# Fitting a minibinder to a strand edge, aromatic rings and basic side chains

How does a small protein grip a surface that is greasy and charged at once? This site on a DUF1738 domain-containing protein from Alphaproteobacteria combines an exposed strand edge with aromatic rings set among arginines and lysines. A binder has to cover the rings while giving new partners to any polar groups it takes away from water.

The target sequence: MKPRHDIYATVTDQLVAAIAVGAGDWRMPWHHSGAPVMRPTSVAGRRYSGINRLVLWATADACGFTSGTWATYQQWRTVGAQVRKGETGTHVILWKKVERADGAGEASGDSESRARFFARSFVVFNRDQVDSAEDSLDQDITPVSPSVAEALTFLECLGVPVNYGLHDAHYRPDIDRVFMPERSAFDSDLDLVSTLAHEVTHASGHVNRLARETLRDYHKERSIRAREELVAELGASYLMADLGLAYMPRADHAAYLASWLAALKHDPKAIFTAARQAQAAADWIHAAAAKPVAAQTDAGLVAETLPDLALAA

The starting minibinder, 66 residues long: MEEDYEEIEVDLSKLDKEEQLDYLAMFLEGNEDSMSPKAKKFLKEVLQVGYGPSKEQLNEIAEGVN

Backbone model:
């Protein structure tokens, strides 16, 4: 039986397989070393987004690749490199061209000019899989990273008030406010920034912003909560990587990795949606930070113990 | 001289809202450099609103790629 090609399943199966190779019990495998993860980029300068970021991160971790540079076989040849014999490529999904029916031949009277969309799956190879005559196949260009203090200010100035206090980290959509433990409660400043990135990713889904249904419906079902928490983890991961900082996932989220892997296997398209929503969240955060609002932080009084988004998971 | 690829047609009108948005995000990623600034902004707005695109919006997005 010749199965129909399903880009969702192909990419999802790669991701699940790569995660299974590299995962510990409590964090996504590409964060295992504790080092910053570079956003995947092509030799032509394309920065991969959404699901393609996840697939390439997971594959690089599973295979021990250290470069963030990926390209098709032909793209590598164009820059004077050669994929080594026997290397296995990685599938990514890109849409390169749209074909409209109204541009071809005579249409019938009921055949409207409906847009036709085509998705393409390409095979790409990491720089670590190629040989080159030139060592100038650089590079993992390291952007200038903000300090942890600059990153904290960046996240505090998005127009979402942040209260530091005695409670666990969480976002309350009903009052549009992030709550954080005191800075001294974190093992490191990177843990603090990473946790805040997770919570502001939730905040991006507020009804006045991206209006994510998984945030609105957070308390209705365990599966909805799991999806919103996945969006928050991925969005924080994307953001910290964009900033050149290591993402430090919370250890108390470790119970969700197995749940997320099971959800991915059961509903392959759910990871595509989560990855898209995480990219949109990171994009919102970057855009909001470009027009910063003075930080609204305080050592708040004891907040009410009403159910919150992050604690209800 | 084209890259090797596998291709499938996606009829967005037959997909649910989330699937439509997922494919449109991949469409933006694949065509960002060839889209007019107006079409790119329009597609980004469609992706941010969280409602599924209308037939009119789908046609307008397709027209913005050349």
């Amino acid at each position: 039986m010749k199965p129909r090609h399903d880009i969702y399943a192909t990419v999802t199966d790669q991701l699940v397989a790569a995660i299974a190779v590299g995962a510990g019990d409590w964090r996504m495998p590409w964060h295992h070393s504790g080092a910053p993860v570079m956003r995947p980029t092509s030799v032509a300068g394309r920065r991969y987004s959404g699901i393609n970021r996840l697939v390439l991160w997971a594959t690089a971790d599973a295979c021990g690749f250290t470069s963030g540079t990926w390209a098709t076989y032909q793209q590598w040849r164009t820059v004077g490199a050669q994929v080594r014999k026997g290397e296995t490529g990685t599938h990514v999904i890109l849409w390169k061209k749209v074909e409209r029916a109204d541009g071809a031949g005579e249409a019938s009277g009921d055949s409207e000019s409906r847009a036709r969309f085509f998705a393409r799956s390409f095979v790409v190879f990491n720089r670590d899989q190629v040989d080159s005559a030139e060592d100038s196949l650089d590079q993992d260009i390291t952007p200038v990273s903000p300090s942890v203090a600059e990153a904290l200010t960046f996240l505090e100035c998005l127009g979402v008030p942040v209260n530091y206090g005695l409670h666990d980290a969480h976002y309350r959509p009903d009052i549009d406010r992030v709550f954080m433990p005191e800075r001294s409660a974190f093992d490191s400043d990177l843990d603090l920034v990473s946790t805040l990135a997770h919570e502001v990713t939730h905040a991006s889904g507020h009804v006045n912003r991206l209006a994510r249904e998984t945030l609105r419906d957070y308390h209705k079902e365990r599966s909805i909560r799991a999806r919103e928490e996945l969006v928050a983890e991925l969005g924080a991961s994307y953001l910290m990587a964009d900033l050149g900082l290591a993402y430090m996932p919370r250890a108390d989220h470790a119970a969700y990795l197995a749940s997320w892997l099971a959800a991915l296997k059961h509903d392959p398209k759910a990871i595509f949606t989560a990855a898209r929503q995480a990219q949109a969240a990171a994009d919102w955060i970057h855009a909001a930070a470009a027009k910063p609002v003075a930080a609204q932080t305080d050592a708040g009084l004891v907040a009410e113990t009403l159910p919150d988004l992050a604690l209800a998971a | 001289m084209e890259e090797d690829y596998e291709e499938i047609e996606v009829d967005l009108s037959k997909l649910d809202k989330e699937e439509q948005l997922d494919y449109l995000a991949m469409f933006l990623e694949g065509n960002e450099d060839s889209m007019s600034p107006k079409a790119k902004k329009f597609l980004k707005e469609v992706l941010q609103v969280g409602y599924g695109p209308s037939k009119e919006q789908l046609n307008e997005i397709a027209e913005g790629v050349n």

All structures and binding outcomes here are computational estimates, and none has been measured.

In the starting model, the binder's strand pairs with the target's strand at A119 and S121. Binder helix 1 lies across target W95, F272 and R276, helix 2 touches target L210, and helix 3 reaches target F117. Each step makes a few swaps in the reference, meaning the best design so far. Swaps always refer to binder residues.

## Helix 1 and the neighboring strand

What does D22Q/M26I do in the middle of helix 1? It is predicted to impair binding, so the starting design remains the reference. Binder D22 forms a salt bridge with target R276 and a hydrogen bond with target T273, while binder M26 rests against target I93 and F272. The variant cannot be placed reliably. A longer side chain at 22 or a branched one at 26 may fit poorly, but their effects cannot be separated.

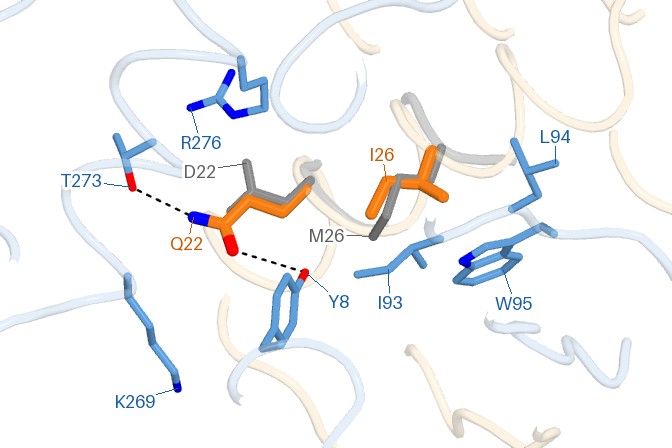
D22Q/M26I, with old side chains in gray, new ones in orange and target residues, including I93, T273 and R276, in blue. Only one of the repeated predictions is pictured each time, with dashes for its possible hydrogen bonds; some don't hold up in repeat predictions, and the text doesn't count them.

How does Y5F/I8E/F27Y fare, with two swaps on the strand and one on helix 1? Predicted binding is about the same, and the swaps are not kept. Without its hydroxyl, binder F5 loses a hydrogen bond to target R120 but still lies against target R120 and F122. Binder E8 preserves the backbone pairing with target A119, which needs no particular side chain. Binder Y27 retains target W95 while letting go of target V98 and F117.

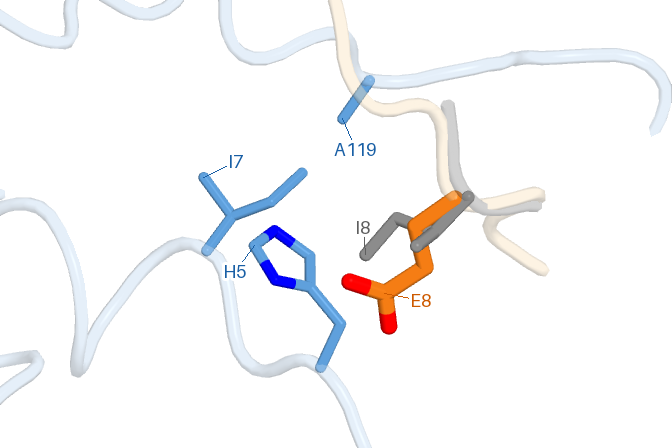
I8E beside target H5, I7 and A119.

What if the same tyrosine comes with a helix 3 swap, as F27Y/N59D? The calculation sees little difference, and the reference stands. Here binder Y27 touches target W95, K96, K97 and F117, suggesting room for either aromatic ring. Binder D59 exchanges the asparagine's hydrogen bonds to target R100 and A115 for a salt bridge with target R114.

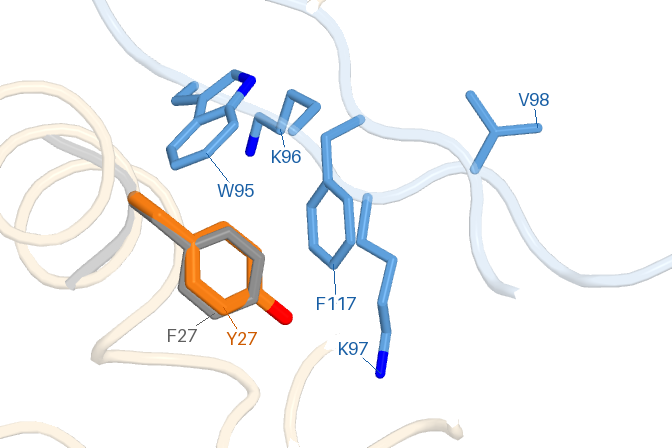
F27Y among target W95, K96, K97, V98 and F117.

What happens with D22N/Q48V, on helices 1 and 2? Predicted affinity increases, and this becomes the reference. Asparagine is nearly the same size as aspartate, and binder N22 stays against target F272 and T273, with a hydrogen bond to target R276 replacing the salt bridge. Binder V48 touches target L210 as the glutamine did, but offers that leucine a wholly nonpolar partner. Either swap could account for the gain.

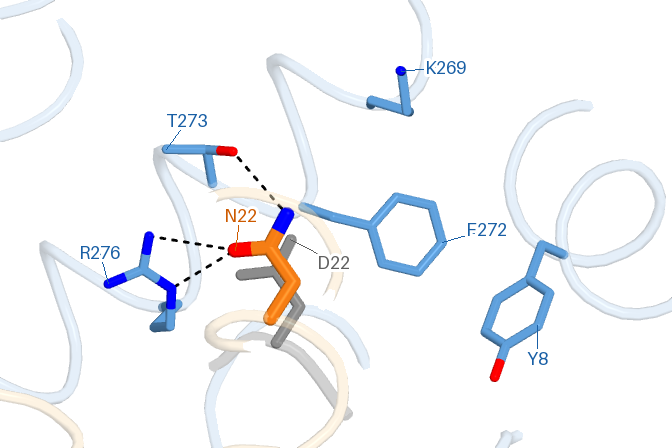
D22N with target K269, F272, T273 and R276.

## The strand edge and the aromatic patch

Does E7D/V10E/N31M change the picture? It is strongly disfavored by the calculation and is discarded. In the reference, binder E7 forms a salt bridge with target R120, binder V10 leans on target W95, and binder N31 hydrogen-bonds to that tryptophan's backbone. No dependable binding arrangement emerges for the variant. Shortening the acid, putting charge beside the ring and removing the amide are all plausible costs.

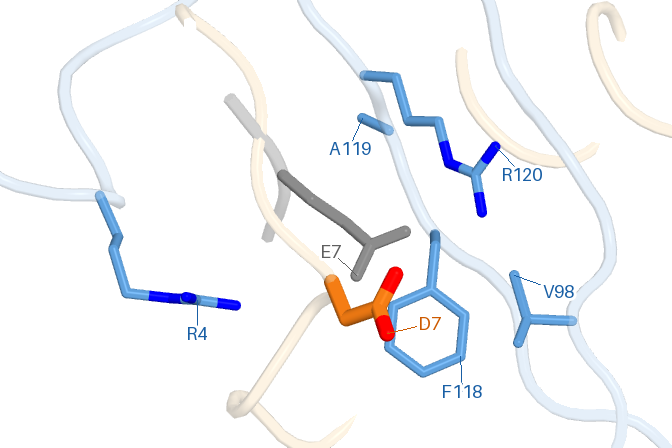
E7D, with the variant laid onto the earlier design's pose, near target F118, A119 and R120.

What about L12V/A25Q/F27M, in helix 1 and the loop before it? This design is predicted to bind far worse and is dropped. Binder L12 and F27 both cover target W95 and F117, while the small binder A25 sits against target R276. The new contacts are uncertain. Valine and methionine may cover the rings less well, or glutamine may crowd the arginine.

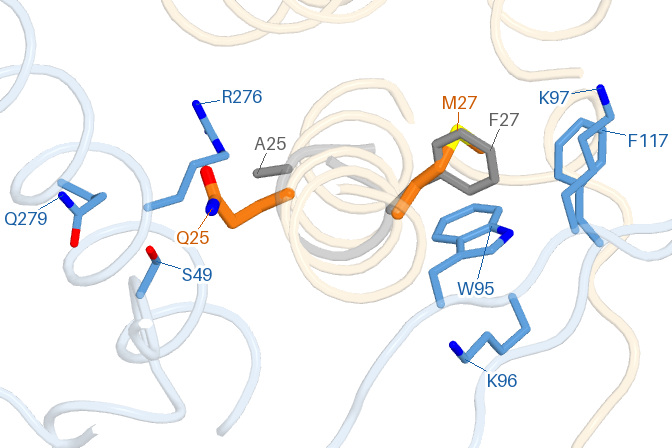
F27M and A25Q with target W95, F117, R276 and Q279.

How does the interface respond to F27S/L58A, on helices 1 and 3? Predicted affinity decreases sharply, leaving the reference in place. Both original side chains touch target F117, and binder F27 also meets target W95. The model finds no convincing position for the variant, plausibly because serine and alanine offer much less nonpolar surface to those rings.

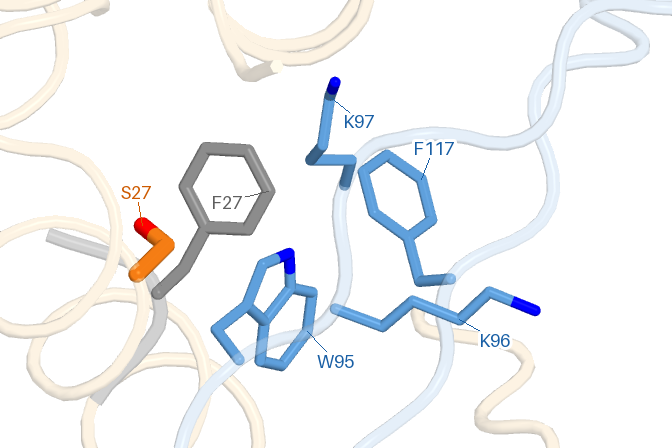
F27S beside target W95, K96, K97 and F117.

## Along the face of helix 1

What comes of Y23F/E29W/V65G, spanning helix 1 and the tail? It underperforms in silico and is set aside. Binder Y23 touches target Y8 and W95, whereas binder V65 has no consistent partner. The side chain of binder E29 hydrogen-bonds to target N52 and the backbone of target S49. Bulky tryptophan cannot reproduce that carboxylate chemistry, making it a reasonable suspect, though the variant's placement is too uncertain to tell.

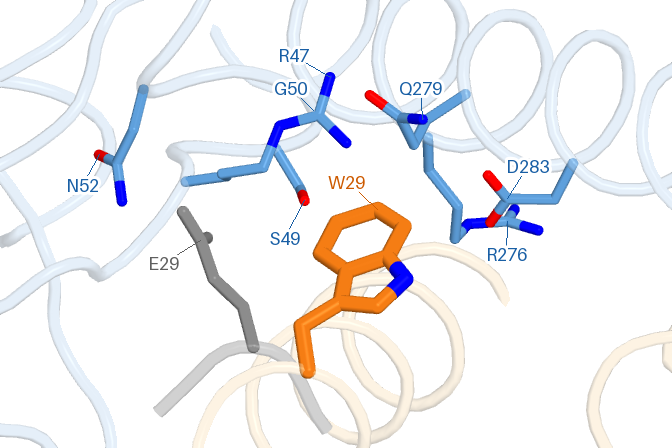
E29W near target R47, S49, N52 and R276.

Where does L21T/M26F lead? The calculation disfavors the pair, and neither swap is kept. Binder T21 still touches target R276. Binder F26 keeps target I93 and F272 and gains target I51, but loses the methionine's contact with target W95. Binder N31 also loses its hydrogen bond to that residue's backbone. Together with the earlier isoleucine variant, this suggests that a flexible, unbranched chain suits position 26, although neither replacement is tested alone.

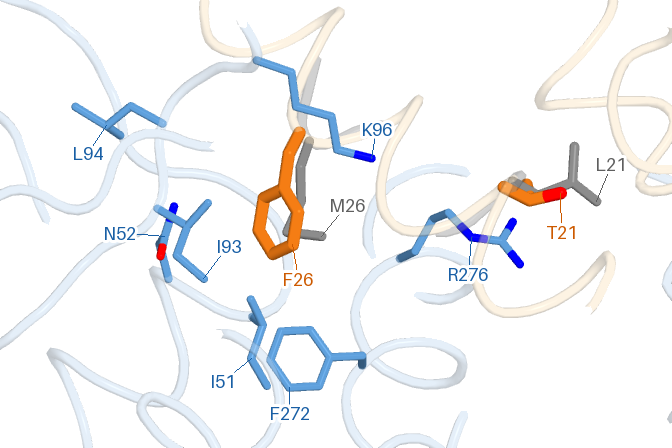
M26F and L21T with target I51, I93, F272 and R276.

## The binder's helices and the target's loops

What is the effect of L12I/Y23A/N59D? It is predicted to improve binding, and all three swaps enter the reference. Binder I12 still covers target W95 and F117. Binder A23 gives up target Y8 but keeps target W95, and binder M26 gains a backbone hydrogen bond with that tryptophan, perhaps because a smaller neighbor lets the helix settle.

Binder D59 hydrogen-bonds to target S113 and the backbone of target R114, where the asparagine only grazed that arginine. Since N59D made no clear difference alongside F27Y, it cannot simply take the credit.

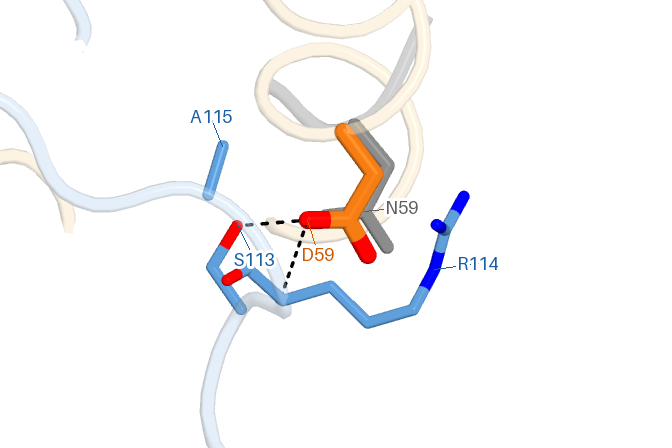
N59D beside target S113, R114 and A115.

Does M1Q/N22V make a difference? Predicted affinity holds roughly level, so the reference is unchanged. Binder Q1 only brushes target Q74, which the methionine lay against. Binder V22 cannot make the asparagine's side-chain hydrogen bonds, yet it nestles against target F272, T273 and R276. Compact shape may therefore matter more here than polarity.

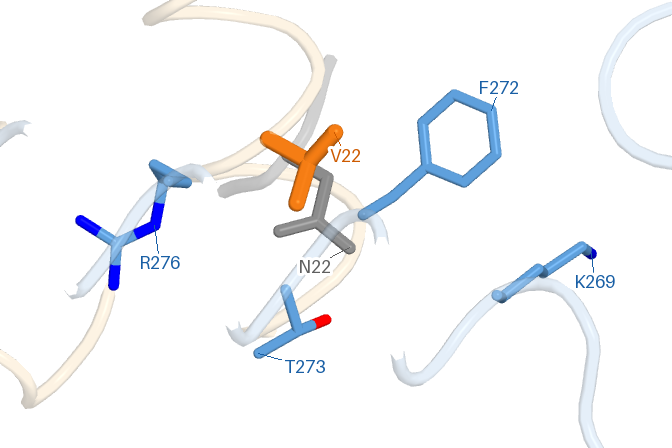
N22V among target K269, F272, T273 and R276.

How do two aromatic swaps, L21Y/E63W, compare? They roughly match the reference in silico and are not adopted. Binder Y21 lies on target R276 as leucine did. On helix 3, binder W63 replaces a salt bridge to target R114 with packing against target S113 and R114, while binder D59 loses its hydrogen bonds to both. These gains and losses may offset one another.

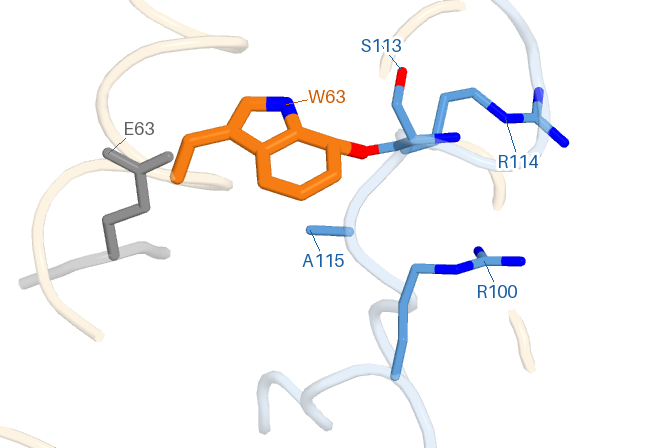
E63W with target R100, S113, R114 and A115.

What follows from V48F/G52K, on helix 2 and the next loop? The pair outperforms the reference in silico and replaces it. Valine reached only target L210, whereas binder F48 also meets target R209 and W284. Binder K52, like the glycine before it, has no lasting target contact. The ring's broader packing is the likelier explanation, though the lysine could act indirectly.

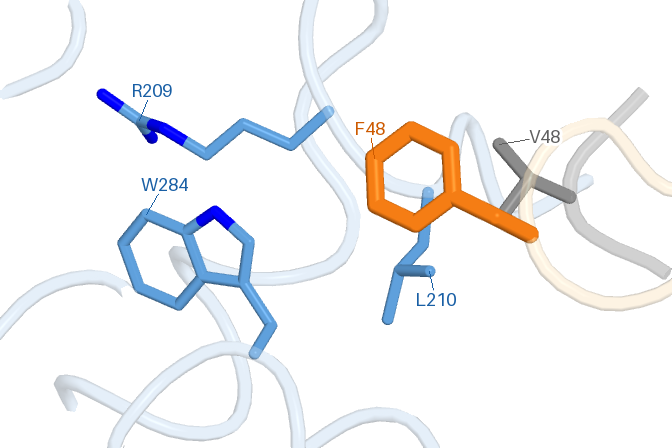
V48F with target R209, L210 and W284.

And E2A/N22F/G30E, at the N-terminus and on helix 1? Binding is predicted to be far worse, and the swaps are rejected. In the reference, binder E2 hardly reaches target Q74, binder N22 fits against target F272 and T273, and the backbone of binder G30 hydrogen-bonds to target K96. The variant has no trustworthy modelled contacts. Phenylalanine may be too large for position 22, or a side chain at 30 may obstruct a close approach.

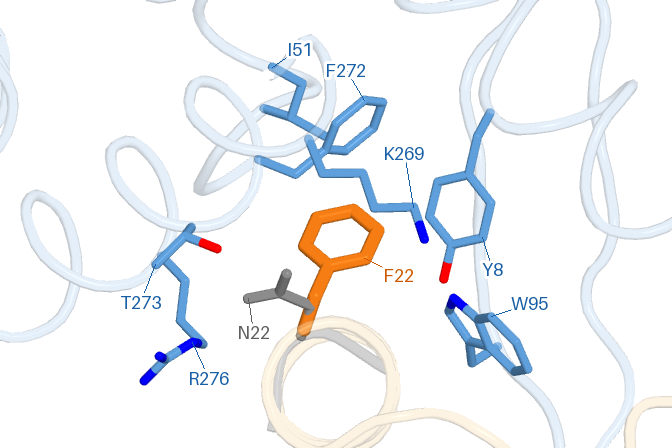
N22F amid target Y8, W95, F272, T273 and R276.

## The whole interface

The best design overall comes from the V48F/G52K step. It differs from the start by L12I/D22N/Y23A/Q48F/G52K/N59D and is predicted to bind far better, with a confidently modelled interface.

Its sequence: MEEDYEEIEVDISKLDKEEQLNALAMFLEGNEDSMSPKAKKFLKEVLFVGYKPSKEQLDEIAEGVN

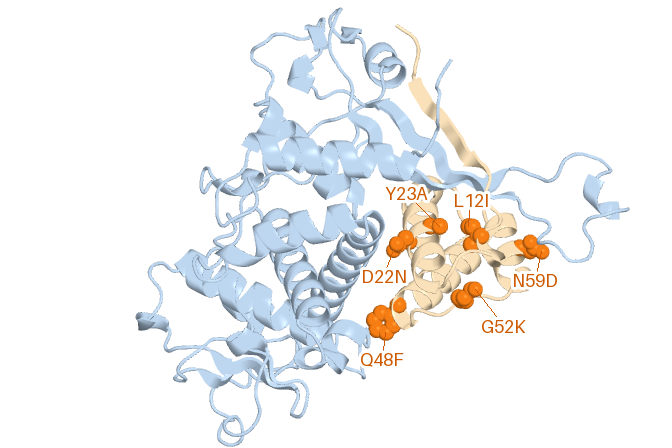
The final complex, with the target in pale blue, the binder in pale orange and side chains that differ from the start as orange spheres.

What does this target want? Because the swaps come in groups, each preference is an inference. The predictions favor a binder strand whose backbone pairs along target F117 to V123, with glutamates at binder 7 and 9 facing target R120 and R116. They favor nonpolar side chains at binder 10 and 12, flexible methionine at 26 and an aromatic ring at 27, all gathered around target W95, with alanine sufficient at 23 and 25.

Elsewhere on the binder, they favor a compact residue at 22, a hydrogen-bonding glutamate at 29 and a phenylalanine at 48 that reaches target W284, while aspartate at 59 fits the target loop around S113. The calculations argue against long or bulky side chains at 22, charge at 10, a large ring at 29 and stripping the nonpolar cover from target W95 and F117.